Replacements on a helical minibinder against Protein GrpE

The surface that the binder covers is one face of a helical pair on the target: small alanines, leucines and valines run down its middle, polar and charged residues sit along its edges, and a short acidic loop closes one end. The target is Protein GrpE from Actinomycetes, perhaps one domain of it. GrpE proteins are known as nucleotide exchange factors for the chaperone DnaK. Both the structures and the binding outcomes described here are computed by a prediction model, not measured in a laboratory.

Target sequence: MQSEPTGVHQDPEQAGPDRSPEDRVEVALPDRDAVATLEDRLRRALDNLRKRYARELERQRAAEANRVAAAWLLVLDNLDLALDHADADPSTIIEGVRTVRDQALAVLASLGFSRHDEVGVPFDPTRHEVVTVVDDSEAEPGTVVRVLRPGYGTAERQLRPGAVTVAGRRG

Starting binder, 79 residues: MKEFAKKYPDLEKFVERQDKIIEKLEKGEDPDEVFKEIVKAYDEAYKIIKKSGNSNEMFFFALYGAITAMKYSEIVLNR

On the target, the first helix offers Arg67, Val68, Ala70, Ala71, Trp72, Leu74, Val75, Asn78, Leu81 and Ala82. The loop brings Asp87, Ala88 and Asp89, and the second helix adds Thr92, Ile93, Gly96, Thr99, Val100, Gln103, Val107 and Ser110. The binder meets them mainly with its helices 3 and 4. Each mutant below is compared with the incumbent, the best design so far, which at first is the starting binder.

Q: The first mutant carries two replacements, F35I and S55L. In the incumbent, the binder's Phe35 on helix 3 lies against target Ala70, Ala71 and Leu74, while its Ser55 on helix 4 hydrogen-bonds to target Asp87 and touches Ala88. What happens when both change?

A: The pair is predicted to diminish binding severely, so the incumbent stays. Neither new side chain is placed reliably, so there are no new contacts to read. Losing an aromatic ring and a polar partner for Asp87 may both matter, but the two effects cannot be separated.

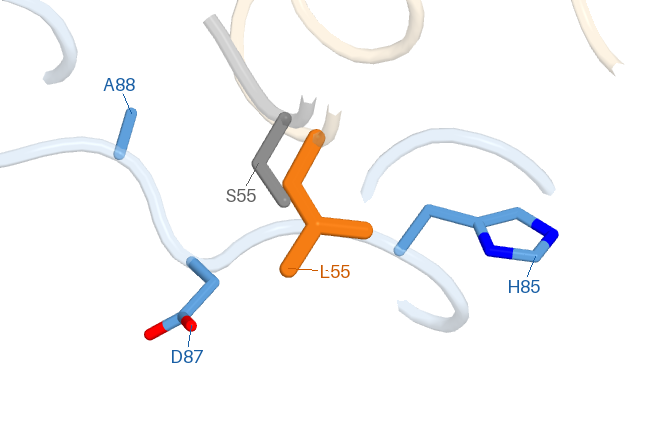
Close-up of S55L, with the old side chain in gray, the new one in orange, and target residues His85, Asp87 and Ala88 in blue. These views use one predicted model apiece and draw its polar contacts as dashes; the text goes by what most predictions agree on, which may be fewer bonds.

Q: Next comes L77M, late in helix 4. The binder's Leu77 rests on target Val68 and Leu111. Does a longer, more flexible nonpolar chain do as well?

A: Predicted affinity is essentially unchanged, and the incumbent is kept. Met77 touches the same two residues, probably because it is nonpolar too. Elsewhere, the binder's Glu74 loses a hydrogen bond to target Gln103, and its Asn78 no longer packs against Ser110.

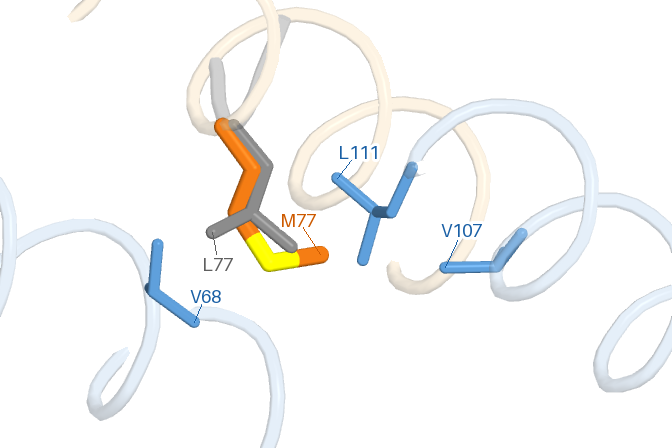
Close-up of L77M beside target residues Val68, Val107 and Leu111.

Q: F59T alters a residue on helix 4 that reaches over the loop end of the target. The binder's Phe59 packs against Ala82, Ala88, Thr92 and Ile93. Can a small polar residue serve there?

A: This mutant ranks far lower than the incumbent, which is retained. The prediction gives no dependable position for Thr59. A likely reason is that threonine is too small to cover the area that the aromatic ring covered.

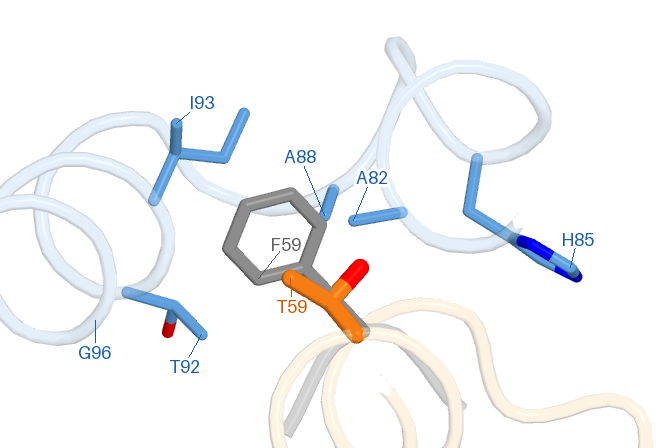
Close-up of F59T with target residues Ala82, His85, Ala88, Thr92, Ile93 and Gly96.

Q: F61P falls two residues further along helix 4, where the binder's Phe61 packs on target Leu81. How does proline fare?

A: It is predicted to bind much more weakly, and the incumbent stands. No trustworthy complex emerges from which to read Pro61's contacts. Proline generally disrupts the interior of a helix, so the damage may reach well beyond the lost ring.

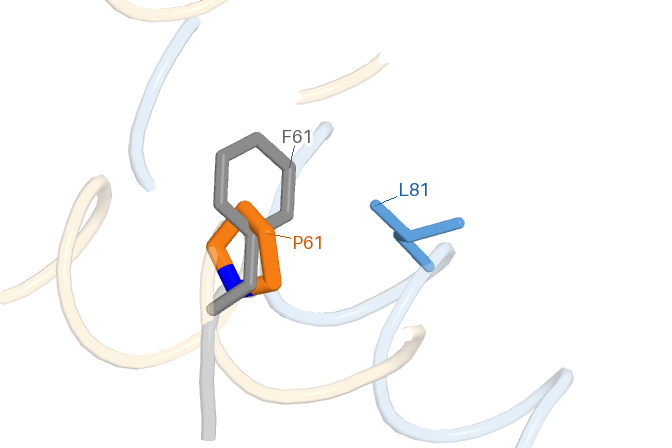
Close-up of F61P, laid onto the earlier design's pose, with target residue Leu81.

Q: In Y72E, a negative charge takes the place of an aromatic ring on helix 4. The binder's Tyr72 lies on target Ala71. What does the swap do?

A: Predicted affinity falls steeply, and the replacement is dropped. Glu72 cannot be located with confidence. The plausible cause is that a charged carboxylate is a poor match for a nonpolar alanine.

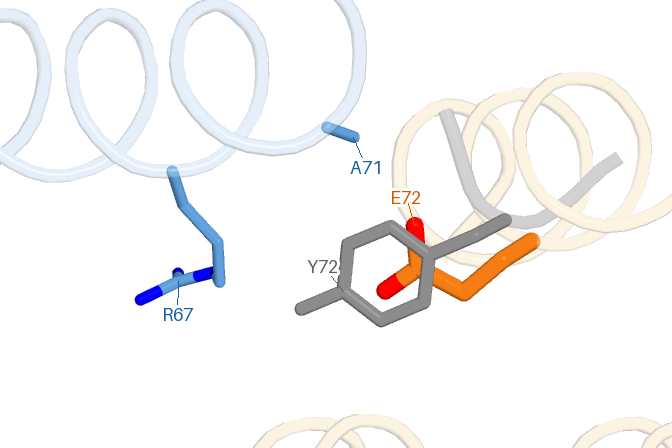
Close-up of Y72E with target residues Arg67 and Ala71.

Q: Two replacements on helix 4 arrive together, I67V and A69G, each trimming a nonpolar side chain. The binder's Ile67 touches target Thr99, Val100 and Gln103, and its Ala69 touches Leu74. Is the slimmer pair better or worse?

A: The pair is predicted to boost binding, and both replacements are carried forward into a new incumbent. Val67 keeps Val100 and Gln103 but gives up Thr99, and Gly69 makes only faint contact with Ala71, Leu74 and Val75. The binder's Pro31 and Tyr72 now both reach target Arg67. The trimmed side chains may let the helix settle differently, but neither can be credited alone.

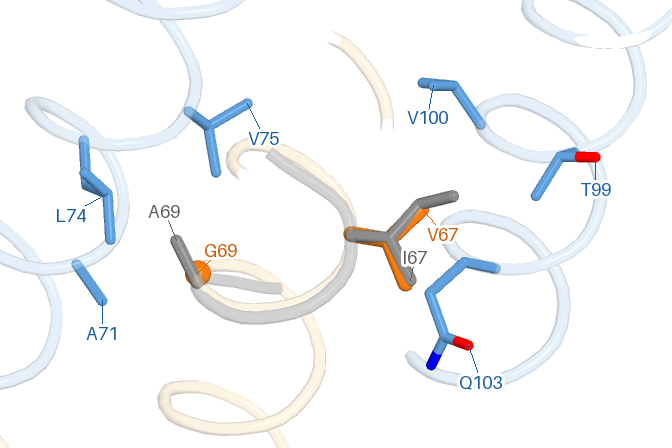
Close-up of I67V and A69G with target residues Ala71, Leu74, Val75, Thr99, Val100 and Gln103.

Q: S73L puts a larger, nonpolar side chain on helix 4. The binder's Ser73 hydrogen-bonds to target Trp72. Is extra greasy surface a fair exchange?

A: The mutant ranks lower, and the incumbent holds. Leu73 gains packing on Val68, Ala71 and Trp72, but its hydrogen bond is gone. The binder's Met70 also leaves Trp72, Tyr72 leaves Arg67, and Glu74 loses its hydrogen bond to Ser110. Bulk at position 73 probably costs more in neighboring contacts than it adds.

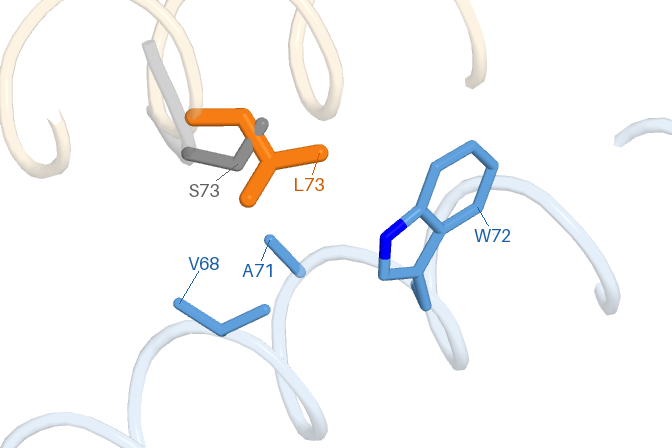
Close-up of S73L with target residues Val68, Ala71 and Trp72.

Q: Y42E moves to helix 3, where the binder's Tyr42 both hydrogen-bonds to and packs on target Asn78. What if a shorter, charged chain faces that asparagine?

A: This one is predicted to bind more tightly, and Glu42 joins the incumbent. It keeps a hydrogen bond to Asn78 without the packing. Elsewhere the binder's Phe35 regains Leu74, Asn56 gains a hydrogen bond to Thr92, and Ala66 reaches Leu79, while Glu74 loses its bond to Gln103. Evidently the polar link to Asn78 does not need an aromatic ring, though the local contacts alone do not explain the gain.

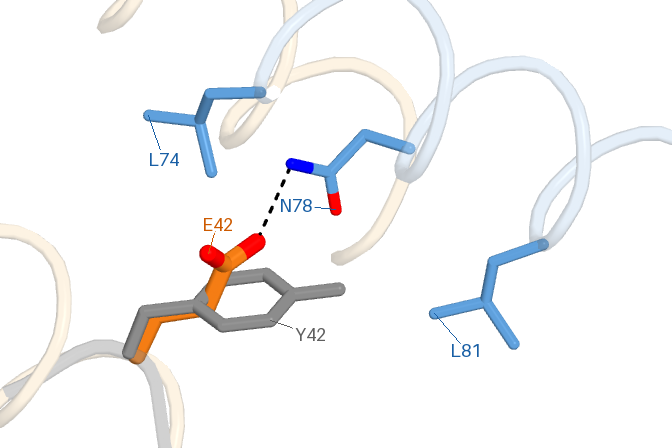
Close-up of Y42E with target residues Leu74, Asn78 and Leu81.

Q: V76T exchanges a nonpolar side chain for a polar one of similar size. The binder's Val76, near the end of helix 4, only grazes target Glu64, Arg67 and Val68. Does so light a contact matter?

A: Predicted affinity falls, and the incumbent remains. Thr76 keeps just a slight touch on Val68. The binder's Phe35 loses Ala71 and Val67 loses Val100, although Phe59 gains His85. The added polarity may suit this spot less well, but the contacts give only a partial explanation.

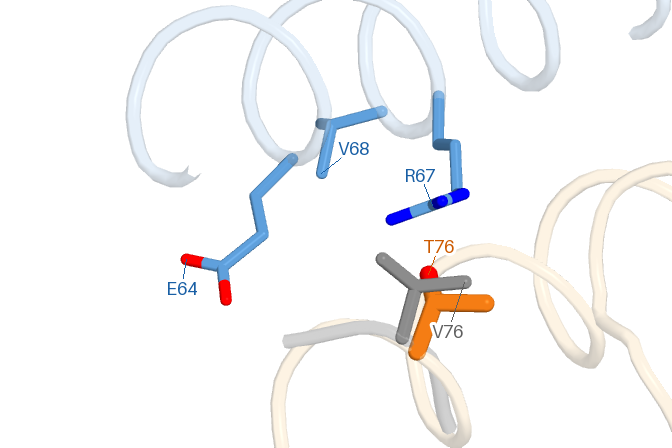
Close-up of V76T with target residues Glu64, Arg67 and Val68.

Q: F35Y and L77F come as a pair. The binder's Phe35 packs on target Ala70, Ala71 and Leu74, and its Leu77 on Val68 and Leu111. How do a hydroxyl on one ring and a new ring at the other site perform?

A: Together they are predicted to weaken binding greatly, and neither is adopted. Tyr35 gains a hydrogen bond to the backbone of Ala70 but loses Ala71, while Phe77 keeps Leu111 and loses Val68. Both sites give up nonpolar contact, which may be the reason, but the blame cannot be divided.

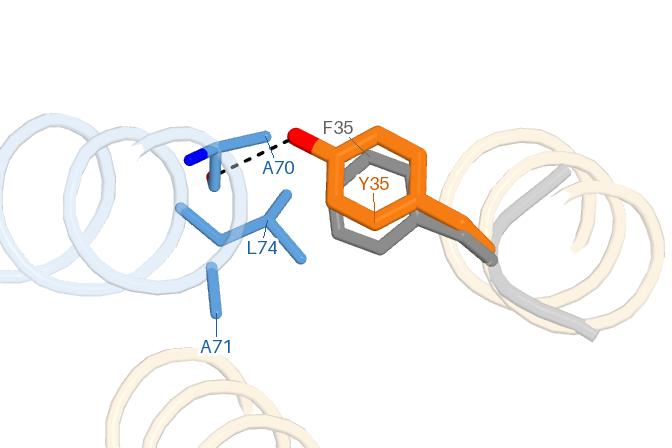
Close-up of F35Y with target residues Ala70, Ala71 and Leu74.

Q: M70V shortens a side chain at the center of helix 4. The binder's Met70 spans target Trp72, Val75, Gln103 and Ala104, touching both target helices. Is valine enough?

A: The mutant ranks far below the incumbent, which is unchanged. Where Val70 would sit is too uncertain to interpret. Valine is nonpolar as well, so the likelier problem is length: it is probably too short to reach all four partners.

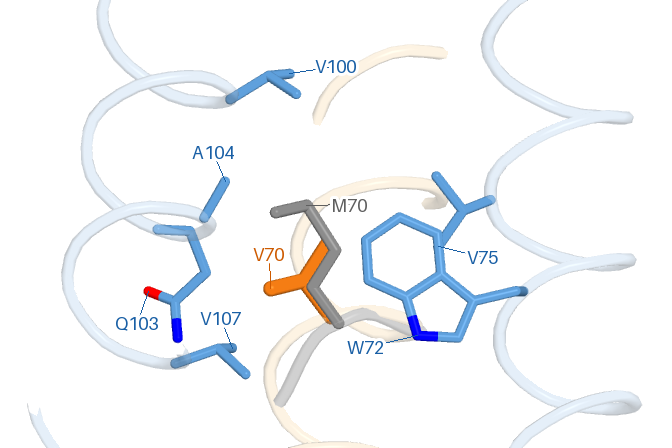
Close-up of M70V with target residues Trp72, Val75, Val100, Gln103, Ala104 and Val107.

Q: N56H changes the residue at the target's acidic loop. The binder's Asn56 hydrogen-bonds to Asp89, both backbone and side chain, and to Thr92. Can histidine replace it?

A: It is predicted to diminish binding, so Asn56 stays. His56 makes none of those hydrogen bonds and packs on Ala88 instead. Phe59 gains His85 and Ala86 but leaves Ala88, and the binder's Ser55 and Val67 also lose packing. Losing the polar links to Asp89 and Thr92 is the probable cost.

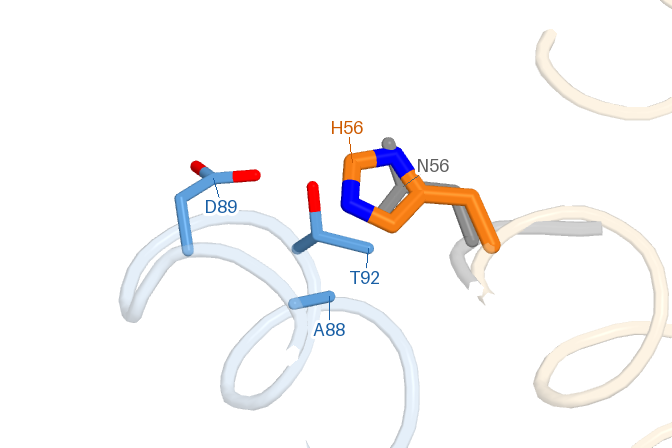
Close-up of N56H with target residues Ala88, Asp89 and Thr92.

Q: E74R reverses a charge on helix 4. The binder's Glu74 packs on target Val107 and Ser110 and hydrogen-bonds to Ser110. Does the sign of the charge matter?

A: Predicted affinity drops, and the incumbent is retained. Arg74 still packs on Val107 and Ser110, but the hydrogen bond is missing, which may account for the loss. Val67 picks up Thr99 without rescuing the mutant.

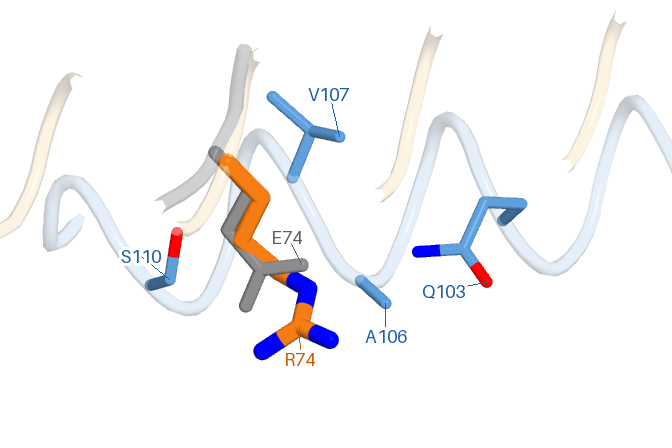
Close-up of E74R with target residues Gln103, Ala106, Val107 and Ser110.

Q: E74V tests the same site with no charge at all. What becomes of Glu74's place beside Val107 and Ser110 when the side chain is purely nonpolar?

A: Binding is predicted to be much weaker, and Glu74 remains. Val74 packs on Val107 and Leu111 but has no contact with Ser110. Taken with the arginine result, this suggests that a polar link to Ser110 is worth more here than greasy contact.

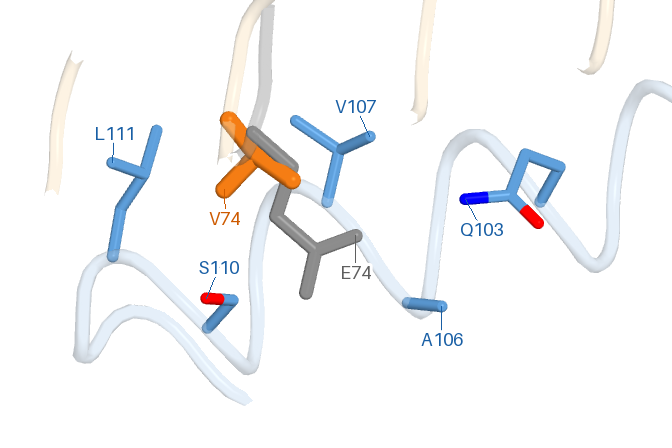
Close-up of E74V with target residues Gln103, Ala106, Val107, Ser110 and Leu111.

Q: E42H returns to helix 3, where the incumbent's Glu42 hydrogen-bonds to target Asn78. Will a ring with polar nitrogens do the same job?

A: The mutant ranks level with the incumbent, which keeps Glu42. His42 holds the hydrogen bond and adds packing on Asn78. The likely reading is that either polar side chain can satisfy this asparagine.

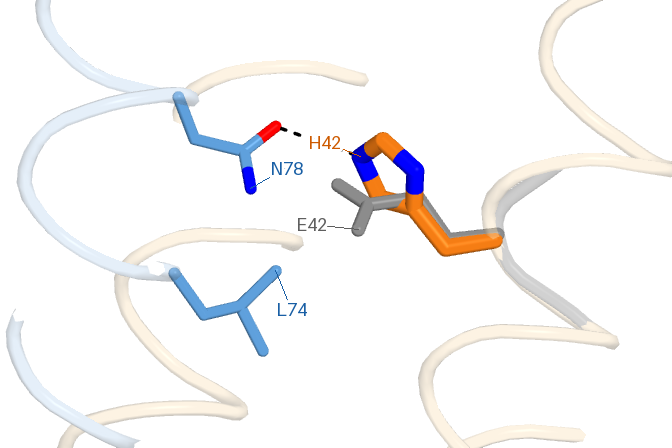
Close-up of E42H with target residues Leu74 and Asn78.

Q: L63I keeps the same atoms but moves the branch closer to the backbone. The binder's Leu63, on helix 4, packs on target Ala82, Gly96 and Val100. Does shape alone make a difference?

A: It is predicted to boost binding, and Ile63 enters the incumbent. It stays on Gly96 and Val100 and trades Ala82 for Thr99. Phe59 gains His85, while Val67 loses Val100. With size and polarity matched, a better fit is the natural guess, but the contacts do not prove it.

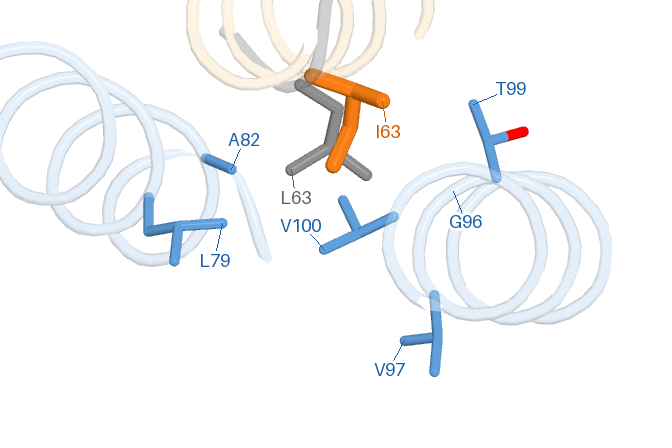
Close-up of L63I with target residues Leu79, Ala82, Gly96, Val97, Thr99 and Val100.

Q: F59G removes the side chain at position 59 altogether. The binder's Phe59 now covers target Ala82, His85, Ala88, Thr92 and Ile93. What is left without it?

A: The mutant is predicted to bind far more weakly, and the incumbent stands. Gly59 has no reliably predicted placement. As with threonine, the probable cause is the loss of the large nonpolar ring.

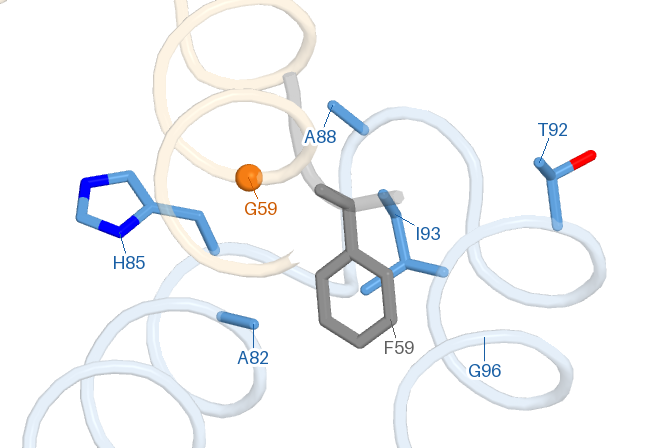
Close-up of F59G with target residues Ala82, His85, Ala88, Thr92, Ile93 and Gly96.

The last incumbent is the best design overall. It carries I67V, A69G, Y42E and L63I, and it ranks far higher than the starting binder in the predictions.

Final binder: MKEFAKKYPDLEKFVERQDKIIEKLEKGEDPDEVFKEIVKAEDEAYKIIKKSGNSNEMFFFAIYGAVTGMKYSEIVLNR

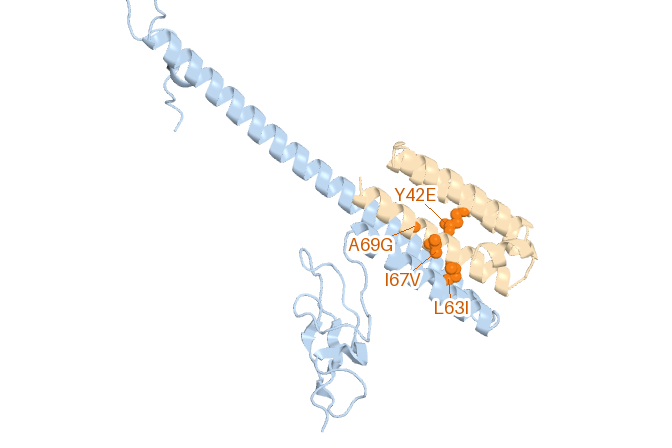
The whole final complex, with the target in pale blue, the binder in pale orange, and the side chains that differ from the start as orange spheres.

What does this target want from a binder? The predictions favor a nonpolar helix face with polar contacts at chosen points. Position 59 calls for a large aromatic, since both threonine and glycine fail badly there. Met70 seems to need its length, and Tyr72 should not become a glutamate. Position 77 accepts leucine or methionine, and isoleucine is preferred to leucine at 63. Valine at 67 with glycine at 69 is favored only as a pair.

The polar positions are just as specific. Glu74 is best kept for Ser110, Asn56 for Asp89 and Thr92, and Ser73 for Trp72. Position 42 favors glutamate or histidine facing Asn78. Phe35 and Ser55 are best left alone, though their replacements were only ever tried alongside others. The predictions advise against proline at 61, in mid-helix, and against trading a hydrogen bond for greasy bulk at 73 or 74.